User: The target is large ribosomal subunit protein bL9 from Candidatus Giovannonibacteria, possibly just one domain of it: MKVILEKDVVGLGKRGDLKEVKEGYFRNFLMPVKLAVLATKEKIRGREREVMLKDKAKKLSEEKIAEDINKLSGQTITLEGKINEKGSLYKAVTTKDIAKKLGESGFAGISANWIMIEKPHKEAGKFEVEIKNPEGKSAKIFIEIREQH

The starting design is a 65-residue minibinder: GFSEKEKRALLDLAALIGHFINMEMPNPPDEYERLFRKAVRAFINGDYKRSLRYLLKIVEMYKAQ

The predicted pose of the binder on its target:
Amino acid sequence: MKVILEKDVVGLGKRGDLKEVKEGYFRNFLMPVKLAVLATKEKIRGREREVMLKDKAKKLSEEKIAEDINKLSGQTITLEGKINEKGSLYKAVTTKDIAKKLGESGFAGISANWIMIEKPHKEAGKFEVEIKNPEGKSAKIFIEIREQH
Amino acid sequence: GFSEKEKRALLDLAALIGHFINMEMPNPPDEYERLFRKAVRAFINGDYKRSLRYLLKIVEMYKAQ
Repeated sequence: MKVILEKDVVGLGKRGDLKEVKEGYFRNFLMPVKLAVLATKEKIRGREREVMLKDKAKKLSEEKIAEDINKLSGQTITLEGKINEKGSLYKAVTTKDIAKKLGESGFAGISANWIMIEKPHKEAGKFEVEIKNPEGKSAKIFIEIREQH
Repeated sequence: GFSEKEKRALLDLAALIGHFINMEMPNPPDEYERLFRKAVRAFINGDYKRSLRYLLKIVEMYKAQ
């Protein structure tokens, strides 16, 4: 029989879960102590629809991110930094700095964790970085660091 | 008396034993189900000490097999 948990039940599941249990477990324990209620067809269908909608929204978000990574391929992203007499930045450029600039340029879904640099970059000029998301979509972009006055 | 943490631990113990008797054992002794129902009734009535005693009795009988 199918039941919906009203509270967390050790060994069975968490509050709100739809679980299949034997009738004896429900009648002798879950129902009397108010840990579960019988699942109606409407509650079962509603929960299944909720799961499907969340999965669809996640897939659409992942598709948008993959499209953005494709659009970024080969593009140059410009950052400004203060430079010393030797041409080095006072503050190294980090993946967080790059991700922030990407967000300001319309690519807000790109995580700093996906930007591949070995160490914070302290040189002015142009260098290449790779963006790779957890799903394996990747692109190479150029970062240009210009002097801020 | 029983603190809220102790009542929750007792409920968790009852859940584990109840799952074992009602969901996992293929042919549980009638005495296990009888004791378990007594433990649940005692718990509902707020007699947590008696509820625990019934649950521990089931554990002792299982270990003695």

Where do they meet?

Expert: The site includes the target's helical residues Tyr25, Asn28, Phe29, Pro32 and Val33, with strand residue Val21 and loop residues Val10, Lys22 and Leu35. The binder's first helix makes most of the contacts, and its second adds a few. All structures and outcomes here are model predictions, not experimental results.

User: What happens in a trial of L11Y with E33D?

Expert: The design ranks far lower. The binder's Leu11, in helix 1, nestles against the target's Phe29, Val33 and Leu35, while its Glu33, in helix 2, hydrogen-bonds to target Asn28. The mutant has no reliable placement. A bulkier ring or a shorter acid could each be responsible.

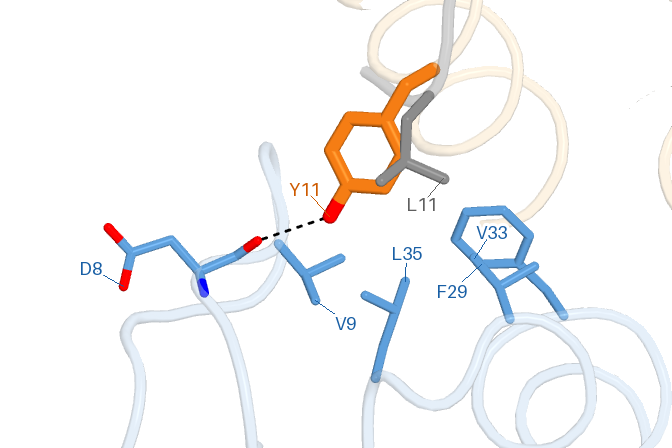
L11Y beside target Phe29, Val33 and Leu35, with the old side chain gray, the new one orange and target residues blue. These views use one predicted model apiece and draw its polar contacts as dashes; the discussion ignores those that don't recur across predictions.

User: And L11Q with G18A?

Expert: This pair is expected to hurt badly, and its binding mode is uncertain. Glutamine would bring a polar amide to Leu11's greasy patch, while alanine adds a methyl where helix 1 grazes target Tyr25. Their effects can't be separated.

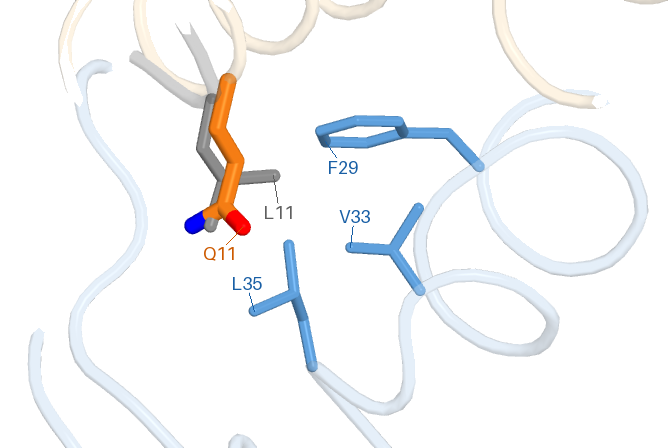
L11Q with target Phe29, Val33 and Leu35.

User: How about D12N with R37K?

Expert: It comes out ahead in the prediction and becomes the working design, so both mutations carry forward. Binder residue 12 still rests on target Val10, and residue 37 on target Asn28. Removing a charge beside a nonpolar valine might help, but the unchanged contacts don't explain the gain or single out either mutation.

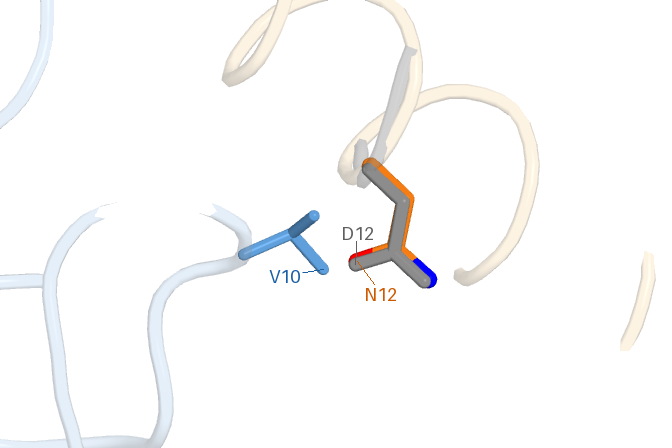
D12N next to target Val10.

User: What does L11F do alone?

Expert: It ranks much lower, with no dependable pose. Phenylalanine is hydrophobic like leucine, so the target's Phe29, Val33 and Leu35 seem to demand a particular size and shape too.

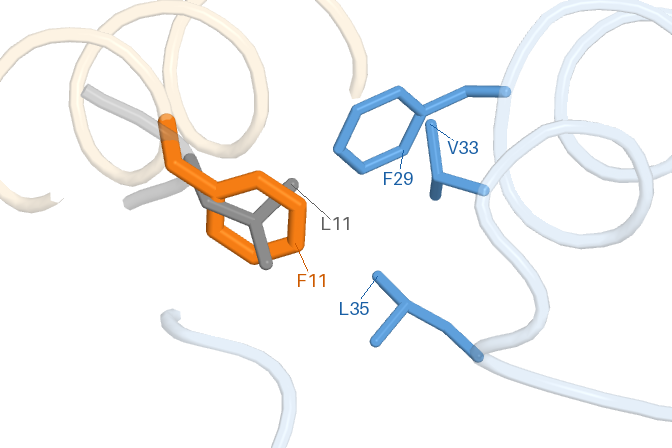
L11F among target Phe29, Val33 and Leu35.

User: What about L11V with F43V?

Expert: The pair falls far behind in the prediction. The binder's shorter Val11 only brushes target Phe29 and Leu35, and residue 43 in helix 2 loses its faint touch on target Val33. Binder Val40 now leans on Phe29, apparently without making up for the lost packing.

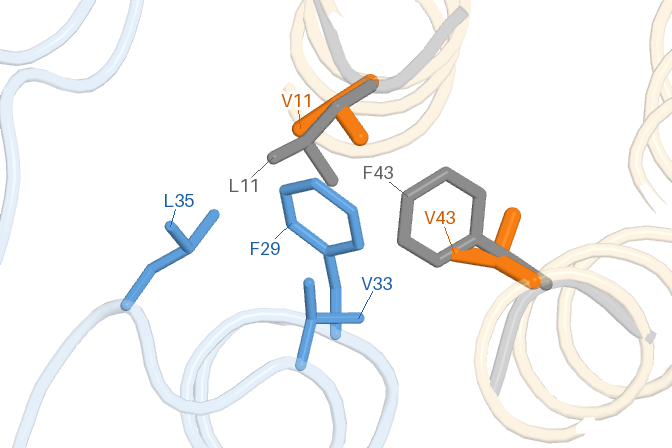
L11V and F43V with target Phe29, Val33 and Leu35.

User: And L11T with A15P?

Expert: Together they are expected to hurt greatly, and no clear pose emerges. The binder's Ala15 normally lies against target Phe29, its backbone hydrogen-bonded to target Tyr25. Proline may distort helix 1 there, and threonine is smaller and more polar than leucine.

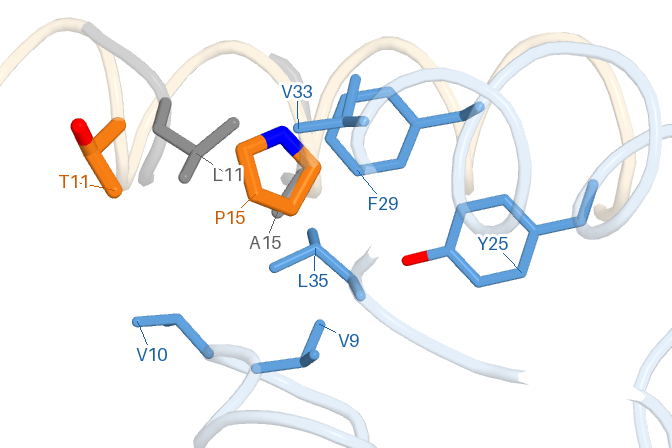
A15P and L11T near target Tyr25, Phe29, Val33 and Leu35.

User: How does A15E with V40W fare?

Expert: It ranks far below the working design and can't be placed reliably. Glutamate puts length and charge beside target Phe29. Tryptophan adds bulk in helix 2, where Val40 skims the target's Asn28, Phe29, Pro32 and Val33. Either might crowd the interface.

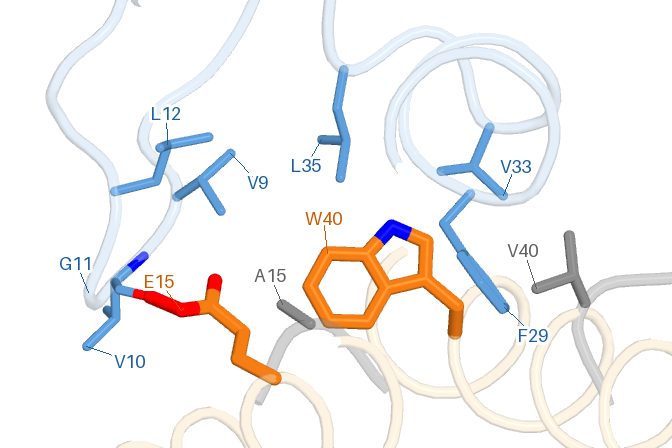
A15E and V40W near target Val10, Phe29, Val33 and Leu35.

User: What about K37R with F43E?

Expert: That comes out behind. The binder's restored Arg37 lies on target Asn28 just as lysine does, while Glu43 loses phenylalanine's light contact with target Val33. Charge may suit that nonpolar edge poorly, though the return to arginine could also contribute.

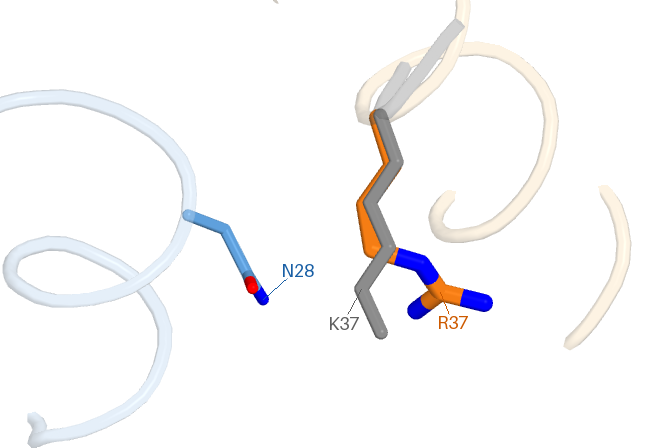
K37R beside target Asn28.

User: And L16F?

Expert: It is expected to hurt. Leu16 in helix 1 sits against target Val10, which phenylalanine scarcely contacts. Binder Asn22 gains a backbone hydrogen bond with target Lys22, but binder His19 leaves target Tyr25, suggesting that the ring shifts the helix.

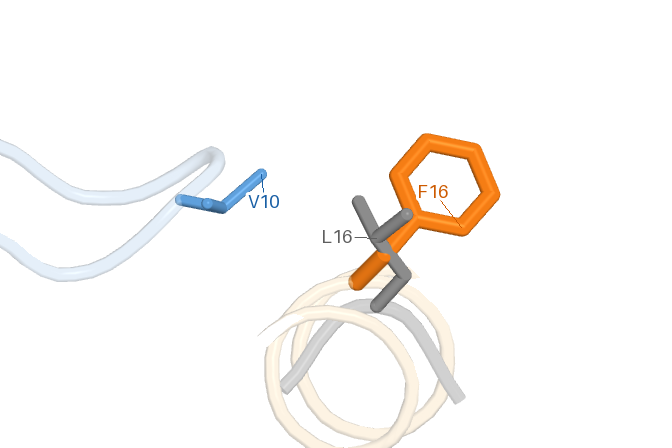
L16F next to target Val10.

User: What follows from A14G with K37T?

Expert: The design drops far down the ranking. Without its methyl, binder residue 14 hardly meets target Phe29, and Thr37 has no lasting contact to replace lysine's with target Asn28. Binder Asn22 and His19 change as in the previous trial. Both mutations remove packing, and glycine may also loosen helix 1.

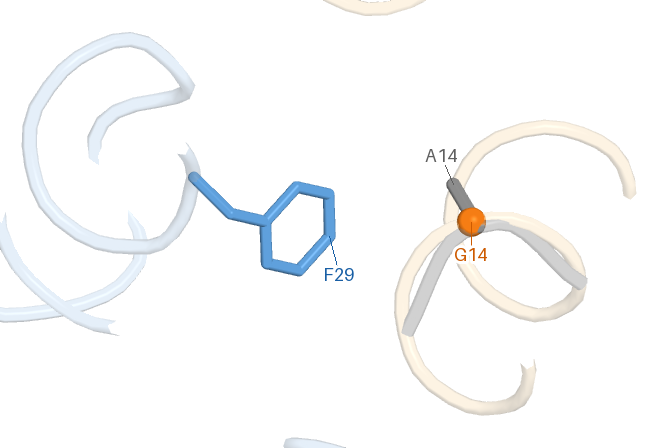
A14G beside target Phe29.

User: How about G18Y?

Expert: It comes out well behind. The binder's new tyrosine stacks against target Tyr25 and hydrogen-bonds to its backbone. Binder Arg8 also bonds to target Asp8's backbone, and binder Phe43 settles on target Val33. However, the binder's Ala15, His19 and Asn22 all lose their interactions with Tyr25, so the ring probably displaces a better arrangement.

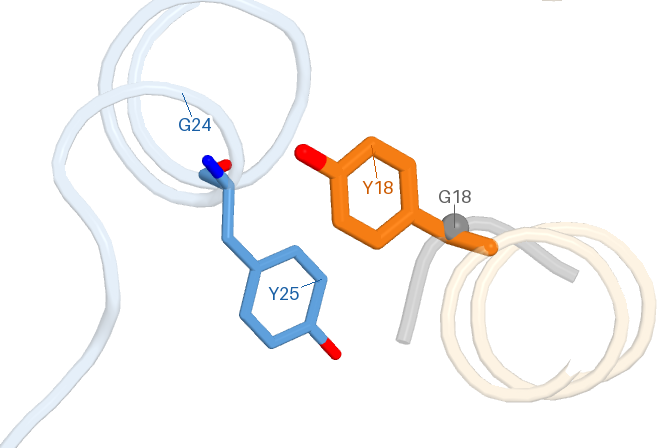
G18Y with target Gly24 and Tyr25.

User: And N22Y?

Expert: This mutation is expected to help, and it joins the working design. The binder's Asn22, late in helix 1, lies against target Tyr25. Tyrosine keeps that contact, also covers the target's Gly24 and Asn28, and hydrogen-bonds to Asn28. A broad ring with a polar tip seems suited to this partly polar surface.

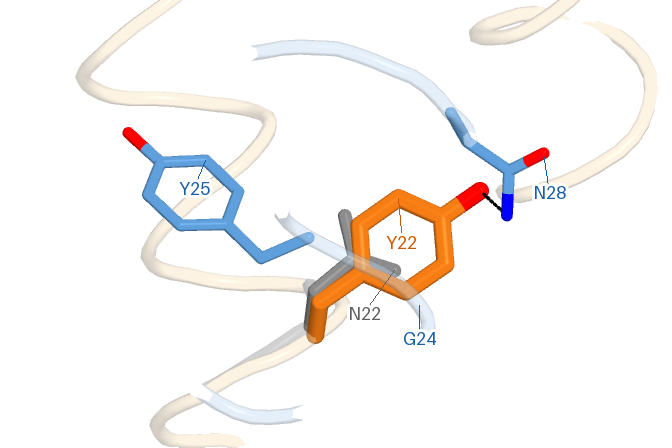
N22Y with target Gly24, Tyr25 and Asn28.

User: What does M23R do?

Expert: It ranks lower. The binder's Met23 spans the target's Val21, Lys22 and Tyr25, whereas arginine finds no stable contact. Binder His19 also slips off Tyr25, and Tyr22 stops packing against target Asn28. Positive charge near Lys22 may be a poor trade for a flexible nonpolar chain.

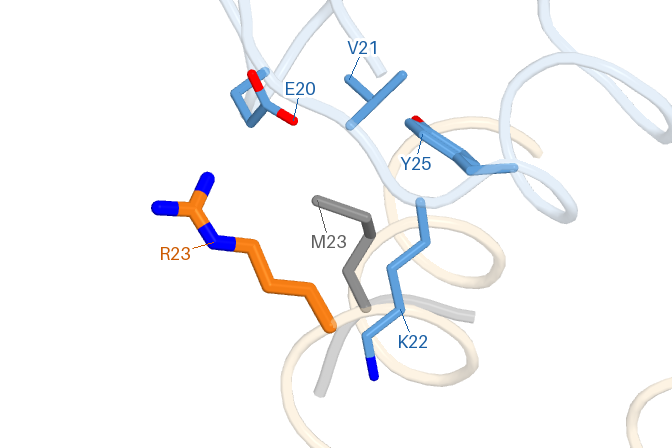
M23R near target Glu20, Val21, Lys22 and Tyr25.

User: And A15D with K37Y?

Expert: The prediction puts this pair far behind. Binder Asp15 still touches target Phe29 and hydrogen-bonds to target Tyr25, but Tyr37 only grazes target Asn28, and the binder's Asn12 and Leu16 both leave target Val10. Burying an acid may be costly, though this trial doesn't isolate it.

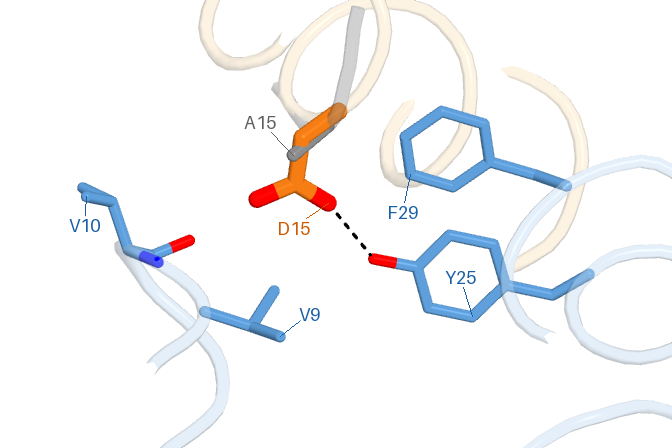
A15D among target Val9, Val10, Tyr25 and Phe29.

User: What about F43M?

Expert: The ranking is essentially unchanged, so the working design keeps Phe43. Both side chains only brush target Val33, suggesting that this edge doesn't need a ring.

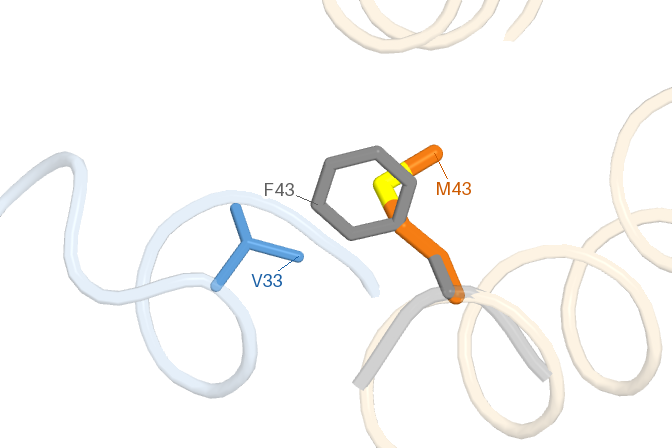
F43M beside target Val33.

User: And K37M with I44V?

Expert: They come out about level and aren't kept. Binder Met37 still lies on target Asn28, and Val44, in helix 2, on target Pro32, while binder Val40 now meets target Phe29 and Pro32. Reach may matter more than charge at position 37.

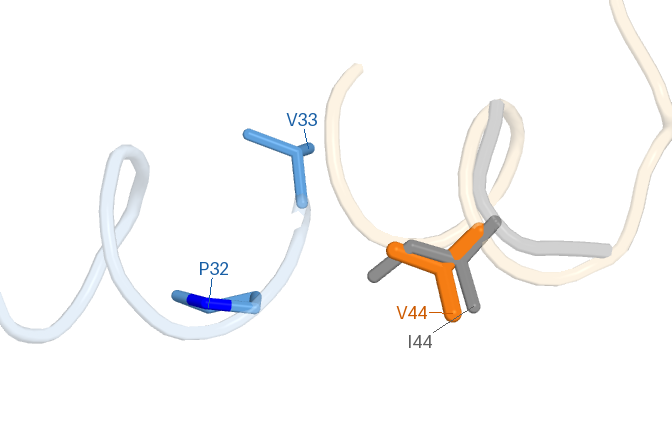
I44V with target Pro32 and Val33.

User: Which design is best overall?

Expert: The one carrying D12N, R37K and N22Y ranks far above the start, with a confidently predicted interface: GFSEKEKRALLNLAALIGHFIYMEMPNPPDEYERLFKKAVRAFINGDYKRSLRYLLKIVEMYKAQ

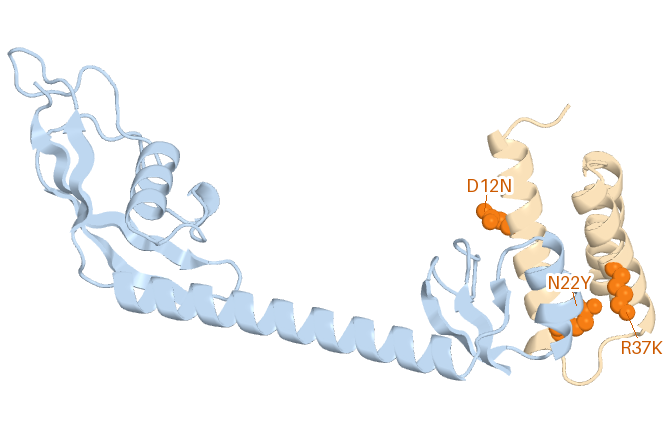
The final complex, with the target pale blue, the binder pale orange and side chains that differ from the start as orange spheres.

User: So what does this target want from a binder?

Expert: The predictions favor a closely fitted first helix. Binder Leu11 suits the target's Phe29, Val33 and Leu35, and every design replacing it ranks far lower. Small residues are favored along Phe29 and Tyr25: Ala14, Ala15 and Gly18, although the alanines change only in paired trials. Asn12 and Leu16 cover target Val10, while His19, Tyr22 and Met23 surround target Tyr25, with Tyr22 also bonding to target Asn28.

On helix 2, the favored design places Glu33 and a long, flexible residue 37 against Asn28, Phe36 against Phe29, and a branched nonpolar residue 44 against Pro32. Position 43 accepts phenylalanine or methionine.

The predictions argue against aromatic rings at binder positions 11, 16 and 18, arginine at 23 and, less certainly, acids or proline at 15. They favor added contacts that leave the existing hold on Tyr25 and Phe29 intact.